A tyrosine sits on a strand in the middle of our site, with a methionine on a neighbouring strand and more aromatic rings spread around them. This surface belongs to our target, a Zn-ribbon domain-containing OB-fold protein from Pseudomonadota, and facing it is a minibinder of 85 residues. Nothing here comes from a measurement; every structure and every effect on binding is computed.

Here is the target: MTTTTDSLASHGNPLLPEFLAAGSEGRLLLRWCNACERSHWYPRHICPHCFNPATAWRESPGLGEIYAFSIMRRAATPYVIAYVQLDEGVTMMTNIQTHDLDGVRIGQRVRATFGGPALADGLPVFRRVE

And here is the starting binder: HHQEEEATVSDGDLTITVKVEADDALGVYRMTVEFDGRRAPPVPPPQPLPPGVDLKDLARTAANLLLRVVRRGGSLDDLGFRYVQ

Modelled complex:
Amino acid sequence: MTTTTDSLASHGNPLLPEFLAAGSEGRLLLRWCNACERSHWYPRHICPHCFNPATAWRESPGLGEIYAFSIMRRAATPYVIAYVQLDEGVTMMTNIQTHDLDGVRIGQRVRATFGGPALADGLPVFRRVE
Amino acid sequence: HHQEEEATVSDGDLTITVKVEADDALGVYRMTVEFDGRRAPPVPPPQPLPPGVDLKDLARTAANLLLRVVRRGGSLDDLGFRYVQ
């Protein structure tokens, strides 16, 4: 029995459909608190920093740097999972798409990308900026 | 269509357990993290599932990644985790 893009994709969070819809259009959304003027990536109605409910979506250019990474070399297709720190100060878990696993370094500039083959629709991965 | 695996890694006195739940049809996974006896809810939004991944290896790789973040002075709260009792 298969439900549509159900519990894992939505997590029951009413904010996630909008995040995923924007990602399907190549746009990265972050939550922004109008009270303390800080972003967060985990979508919440109430700011996790100051507890104020005045939060809204704000589009991110998706630029940042590799904060930490791990490489799974033994996979059939080796891959890199990472935390990327966005220029907005938000850190998010993602994948690094690269042909050069040995060249991955903390501090490298990266940009969000969407819509690759095999990628879940609406979810960002990151590519190093050349 | 749901699969799950778990891994625990330790580095000195730090212990992290990661459970991953995957849906191959959707190509996503999410994780639940336990750090120092505290459990965080699954990390949303879901993460892209690498093709052909062994879920236990993914859980271990994610746990090692989280250890690296904590060792750099990172906070699980800053990474989008929320602790509940």

That tyrosine is the target's Tyr83, and the methionine is its Met93. The binder lays a helix across these strands, bringing its Leu65, Leu66 and Val69 against the tyrosine. Alongside, a proline-rich binder loop runs from target Trp41 and Tyr42 over to target Tyr79. A script picks the substitutions, and each variant is compared with the best so far, which I call the working design.

We begin with Met31Gln, on the binder's third strand, where methionine rests against target Met93. Given Met31Gln, the variant is expected to surpass the starting design in binding the target. Glutamine keeps that contact, while the backbone of binder Gly74 gains a hydrogen bond to target Tyr67 and binder Asp78 meets target Val90. Perhaps a polar tip with similar reach lets the binder settle more comfortably. We carry Gln31 forward.

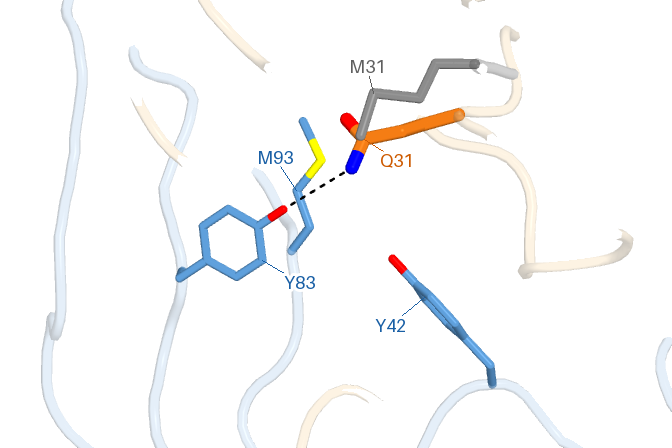
Met31Gln, with the old side chain in gray, the new one in orange, and target Tyr42, Tyr83 and Met93 in blue. Throughout, dashed lines are the polar contacts of just the one model drawn; a bond that most other predictions lack is treated as absent in the text.

Pro50Val changes a loop proline that lies against target Tyr79. Here is the prediction for Pro50Val: binding is flat. Valine leans on the same tyrosine, which suggests that either small hydrocarbon side chain can serve. The working design keeps its proline.

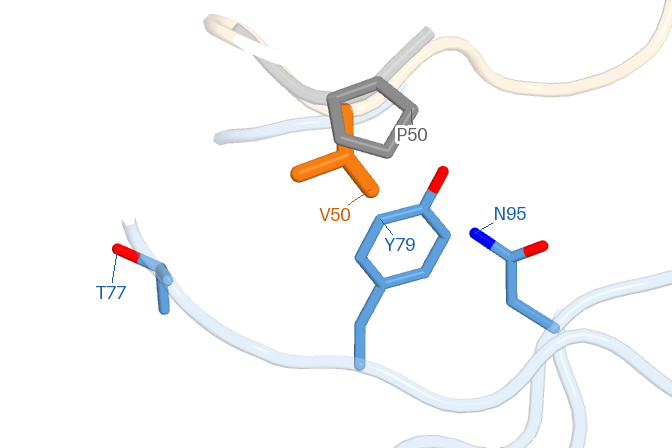
Pro50Val beside target Thr77, Tyr79 and Asn95.

His2Ser takes us to the binder's amino terminus, where histidine has no lasting contact with the target. After His2Ser, the binder is predicted to show parity in affinity with the working design. Serine finds no partner either, so there is probably little at stake here, and we leave the substitution behind.

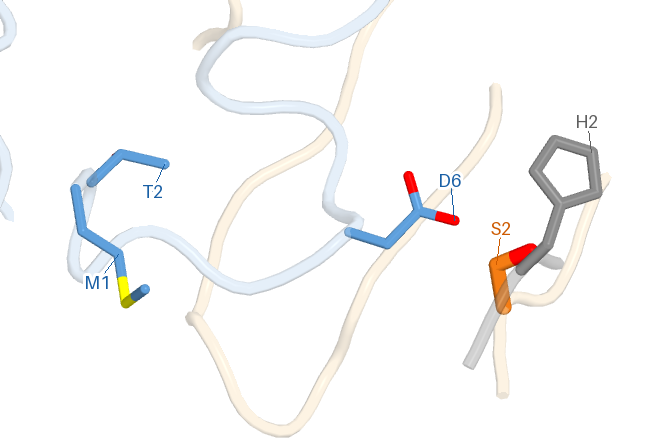
His2Ser with target Met1, Thr2 and Asp6.

Arg72Glu reverses a charge on the helix, where arginine lies along target Tyr67 and hydrogen-bonds to its backbone. Given Arg72Glu, the variant is expected to equal the working design in binding. Yet glutamate makes no steady contact, and the bond from binder Gly74 to that tyrosine goes too. The contacts don't explain why this costs so little. Arg72 stays.

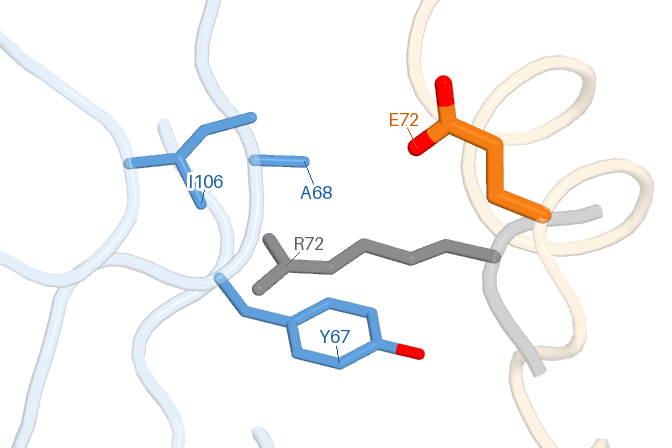
Arg72Glu near target Tyr67, Ala68 and Ile106.

Pro45Asn replaces a loop proline nestled among target Leu16, Trp41 and Tyr42. The computed call for Pro45Asn is that binding is level. Of those partners, asparagine holds on to just the tryptophan, so the proline's broader packing appears to be dispensable. The working design is unchanged.

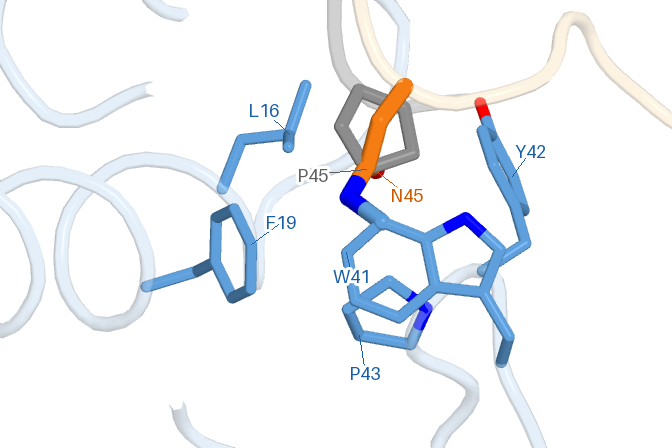
Pro45Asn among target Leu16, Phe19, Trp41, Tyr42 and Pro43.

Leu66Ala shortens a helix leucine that presses on target Tyr83. After Leu66Ala, the binder shows a predicted loss in affinity relative to the working design. Alanine hardly reaches the ring. Further along, binder Leu79 leaves target Thr91, and binder Gly80 loses its backbone hydrogen bond to target Arg44. I infer that leucine's bulk both covers the tyrosine and helps seat the following loop. We keep Leu66.

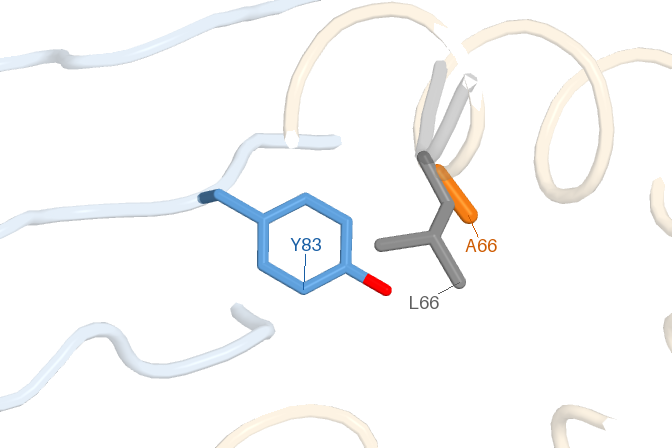
Leu66Ala facing target Tyr83.

Gln31Leu returns to the third strand, where glutamine touches target Met93. Given Gln31Leu, the variant is expected to fall short of the working design in binding. Leucine still touches the methionine, but the contacts with target Tyr67 and Val90 that arrived with glutamine disappear. Since both methionine and leucine trail glutamine, the advantage plausibly lies in the amide, even beside a greasy neighbour. Gln31 remains.

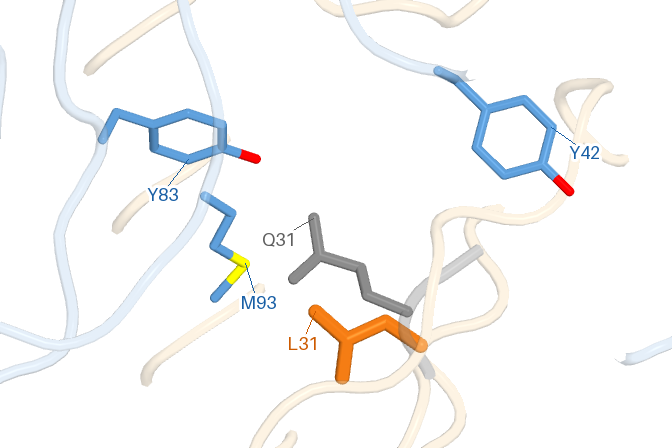
Gln31Leu with target Tyr42, Tyr83 and Met93.

Pro45Ala revisits the proline that meets target Leu16, Trp41 and Tyr42. Here is the modelled result for Pro45Ala: binding is about the same. Alanine retains both aromatic partners and gives up the leucine. With asparagine also tolerated, the proline ring seems optional here, though neither replacement displaces it.

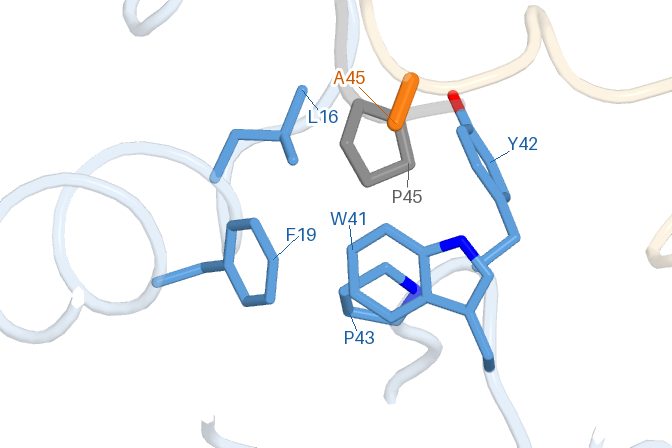
Pro45Ala among target Leu16, Phe19, Trp41, Tyr42 and Pro43.

Gly73Lys adds a long side chain at the end of the helix, where glycine only grazes target Tyr67. After Gly73Lys, the binder is predicted to gain affinity over the working design. Lysine lies against target Tyr67 and Thr91, with a backbone hydrogen bond to the tyrosine and a hydrogen bond to the threonine. Elsewhere, binder Arg30 bonds to the backbone of target His11, and the backbone of binder Val43 bonds to target Asn13, although some other contacts lapse. The likely reason is that lysine's hydrocarbon stem covers surface that glycine leaves bare, while its tip can meet a polar partner. Lys73 joins Gln31 in the working design.

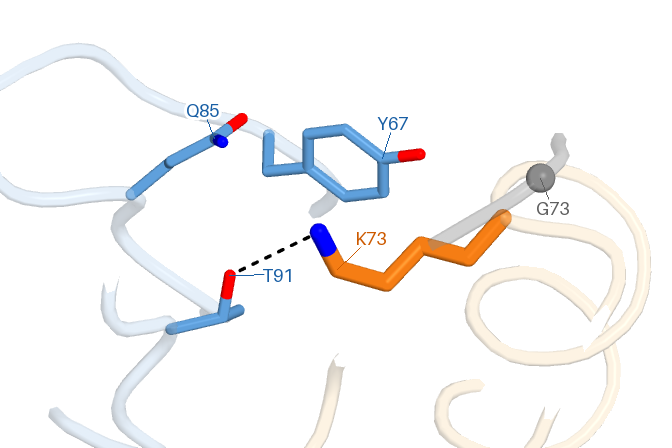
Gly73Lys beside target Tyr67, Gln85 and Thr91.

Asp57Glu lengthens an acidic helix residue that touches target Met72. Given Asp57Glu, the variant is expected to match the working design in binding. Glutamate has the same charge and the same partner, so the extra methylene apparently adds nothing. Asp57 stays.

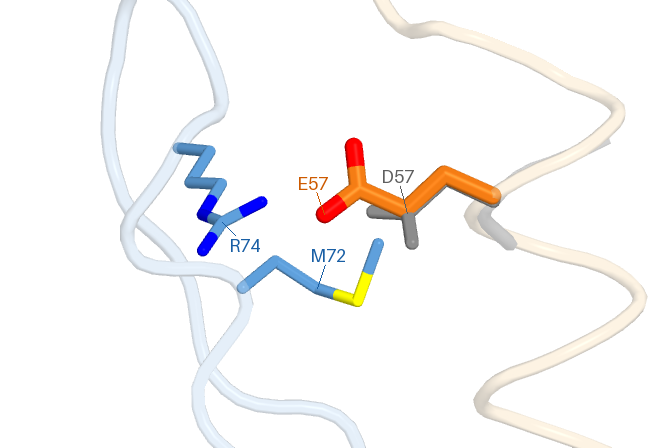
Asp57Glu near target Met72 and Arg74.

Val43Tyr puts a ring on a loop residue whose backbone hydrogen-bonds to target Asn13. The prediction for Val43Tyr is that binding is flat. The bond survives, as a backbone bond often can, and tyrosine adds contact with target Gly12. That extra touch may bury too little to matter, and we keep valine.

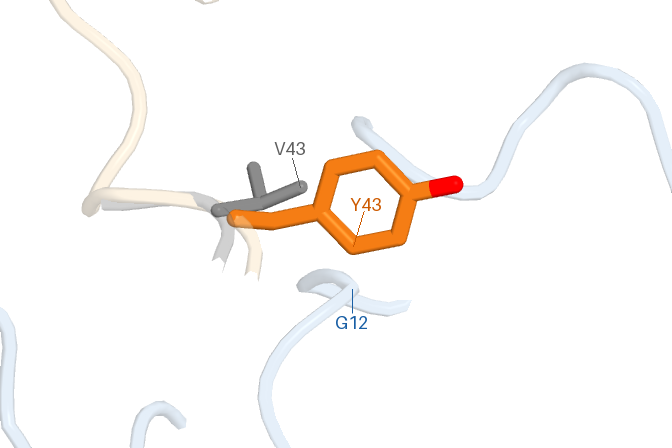
Val43Tyr next to target Gly12.

Tyr29Leu changes a residue on the third strand that only brushes target Ile81 and Met93. After Tyr29Leu, the binder shows a computed loss in affinity against the working design. Leucine has no steady target contact. Binder Gln31 loses a hydrogen bond it makes to target Tyr83 in the working design, binder Arg30 loses its bond to target His11, and binder Val53 parts from target Tyr79. Such scattered losses suggest that the ring braces the binder's own contact surface. Tyr29 is retained.

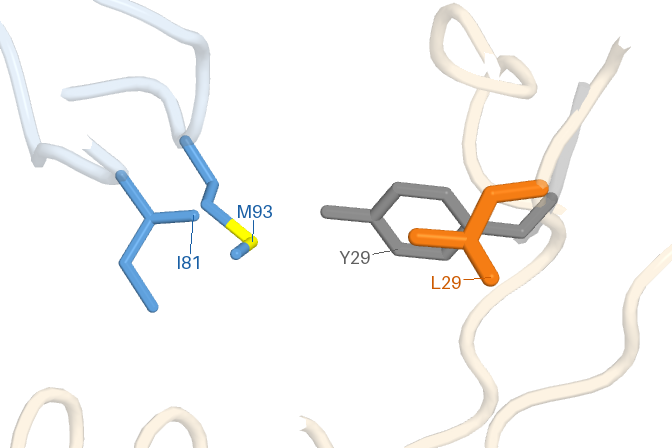
Tyr29Leu with target Ile81 and Met93.

Tyr83Ile concerns the binder's own Tyr83, in its tail, which lightly touches target Phe51. Given Tyr83Ile, the variant is expected to bind about as well as the working design. Isoleucine makes no lasting contact, while binder Arg82 picks up a hydrogen bond to the backbone of target Pro48. This ring probably contributes little, and the substitution is set aside.

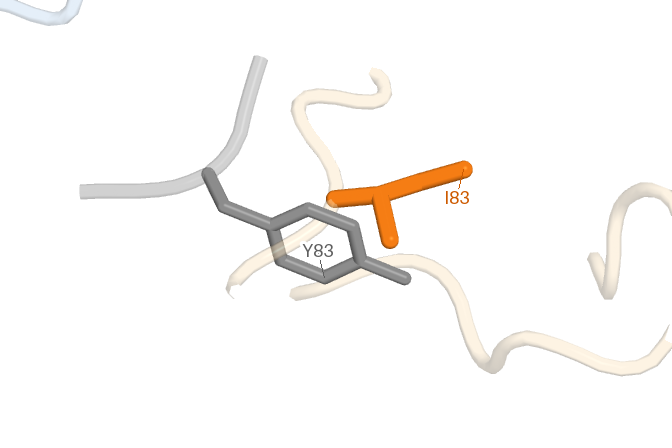
Tyr83Ile on the binder, with no target residue close enough to draw.

Gln47Val alters a loop glutamine that rests on target Met93 and hydrogen-bonds to its backbone. Here is the computed call for Gln47Val: binding is level. Valine cannot make that bond, but it contacts target Met93 and Thr94, and the backbone of binder Pro48 now bonds to target Asn95. Gains and losses may simply cancel. We stay with glutamine.

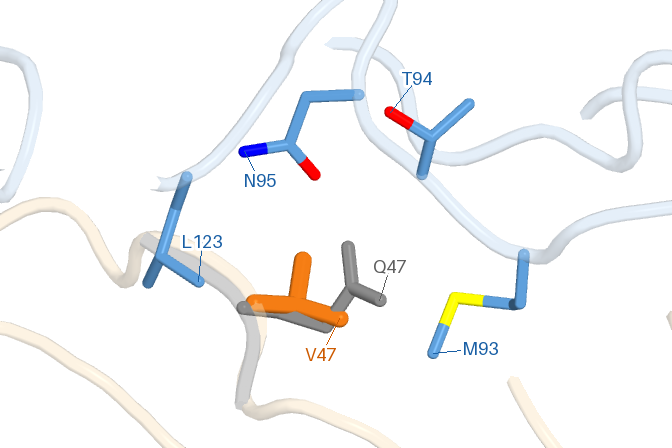
Gln47Val beside target Met93, Thr94, Asn95 and Leu123.

Val84Arg brings a charge to the tail, where valine sits against target Phe51. After Val84Arg, predicted affinity is on a par with the working design. Arginine sits against the same ring, presumably using its hydrocarbon stem much as valine uses its methyl groups. Val84 remains.

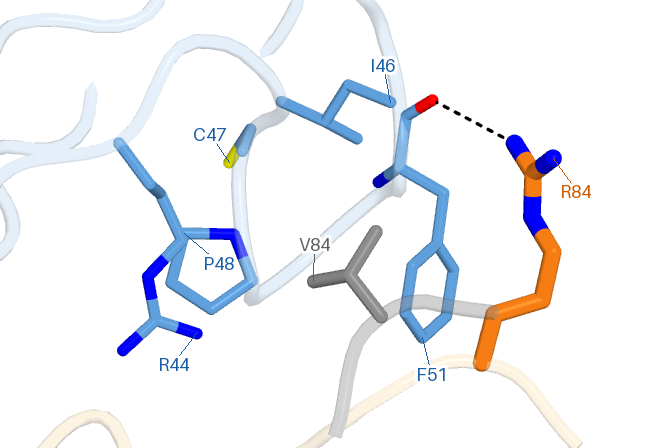
Val84Arg near target Arg44, Pro48 and Phe51.

Leu26Arg replaces a loop leucine in contact with target Leu8. Given Leu26Arg, the variant is expected to equal the working design in binding. Arginine forms a salt bridge with target Asp121, but both this position and binder Val28 let go of target Leu8. An ion pair must compete with water, and this one may only repay the lost packing. We keep leucine.

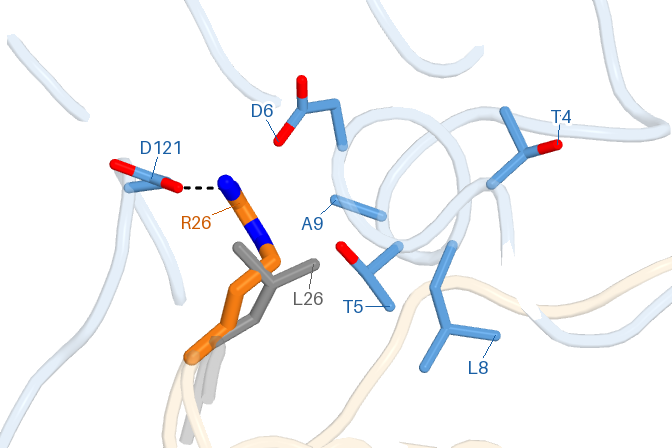
Leu26Arg with target Asp6, Leu8, Ala9 and Asp121.

Gly80Met gives a side chain to a loop glycine whose backbone hydrogen-bonds to target Arg44. The modelled call for Gly80Met is that binding is flat. Methionine preserves the bond and reaches target Tyr42, but contacts with target His11 and Ile81 drop away elsewhere, possibly offsetting the gain. Glycine stays.

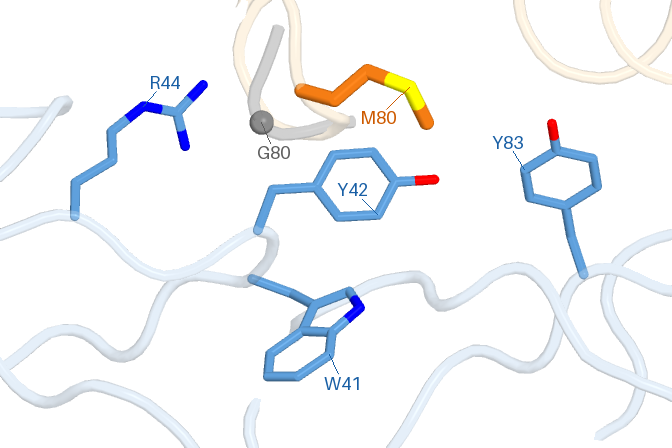
Gly80Met among target Trp41, Tyr42, Arg44 and Tyr83.

Leu79Phe enlarges a loop leucine that leans on target Thr91. After Leu79Phe, the binder is predicted to show much the same affinity as the working design. Phenylalanine meets target Tyr42 instead, while binder Phe81 loses that tyrosine and binder Gly80 loses its bond to target Arg44. It looks like one ring standing in for another, and the substitution is not adopted.

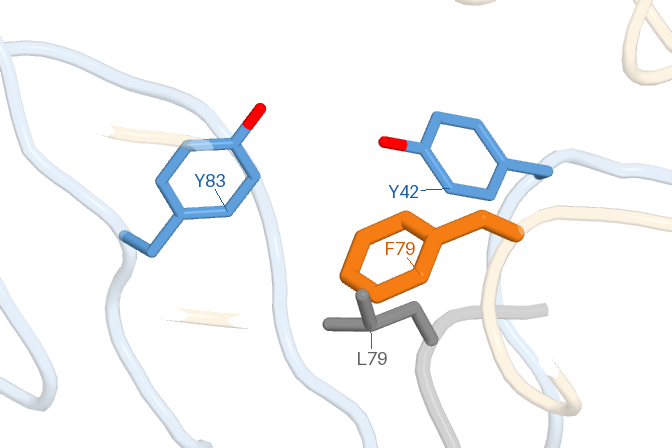
Leu79Phe near target Tyr42 and Tyr83, with the old binder laid onto the new pose.

So the best design overall is Met31Gln/Gly73Lys. It is predicted to bind far better than the starting design, and its interface is modelled with confidence.

Here is its sequence: HHQEEEATVSDGDLTITVKVEADDALGVYRQTVEFDGRRAPPVPPPQPLPPGVDLKDLARTAANLLLRVVRRKGSLDDLGFRYVQ

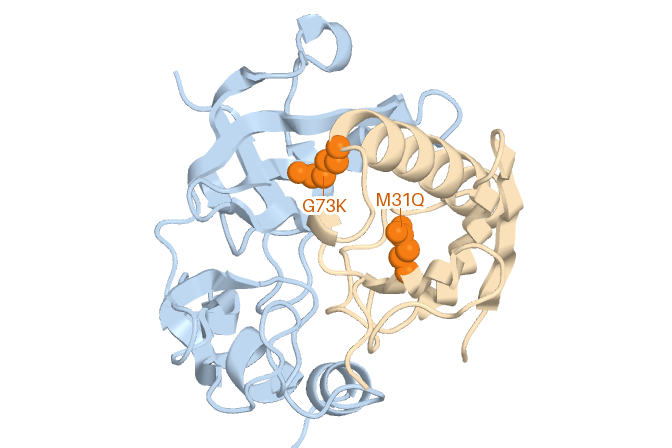
The whole final complex, with the target in pale blue, the binder in pale orange, and binder Gln31 and Lys73 as orange spheres.

What, then, does this target want? The predictions favor a helix with a hydrophobic face over the target's strands. Binder Leu65, Leu66 and Val69 gather around target Tyr83; of these only position 66 is varied, and it prefers leucine's bulk to alanine. Around that core, they favor side chains that combine reach with a polar tip: glutamine at binder position 31, hydrogen-bonding to target Tyr83, and lysine at 73, spanning target Tyr67 and Thr91. They also favor keeping tyrosine at binder position 29, probably as a support.

The binder's loops extend the interface toward target Trp41, Tyr42, Phe51 and Tyr79, and they accept every replacement tried in them, with no clear gain in predicted binding even from a new salt bridge or a larger ring. What to avoid, on these predictions, is trimming position 66 to alanine, leaving glycine at 73, placing methionine or leucine at 31, or trading the ring at 29 for leucine just because it scarcely meets the target.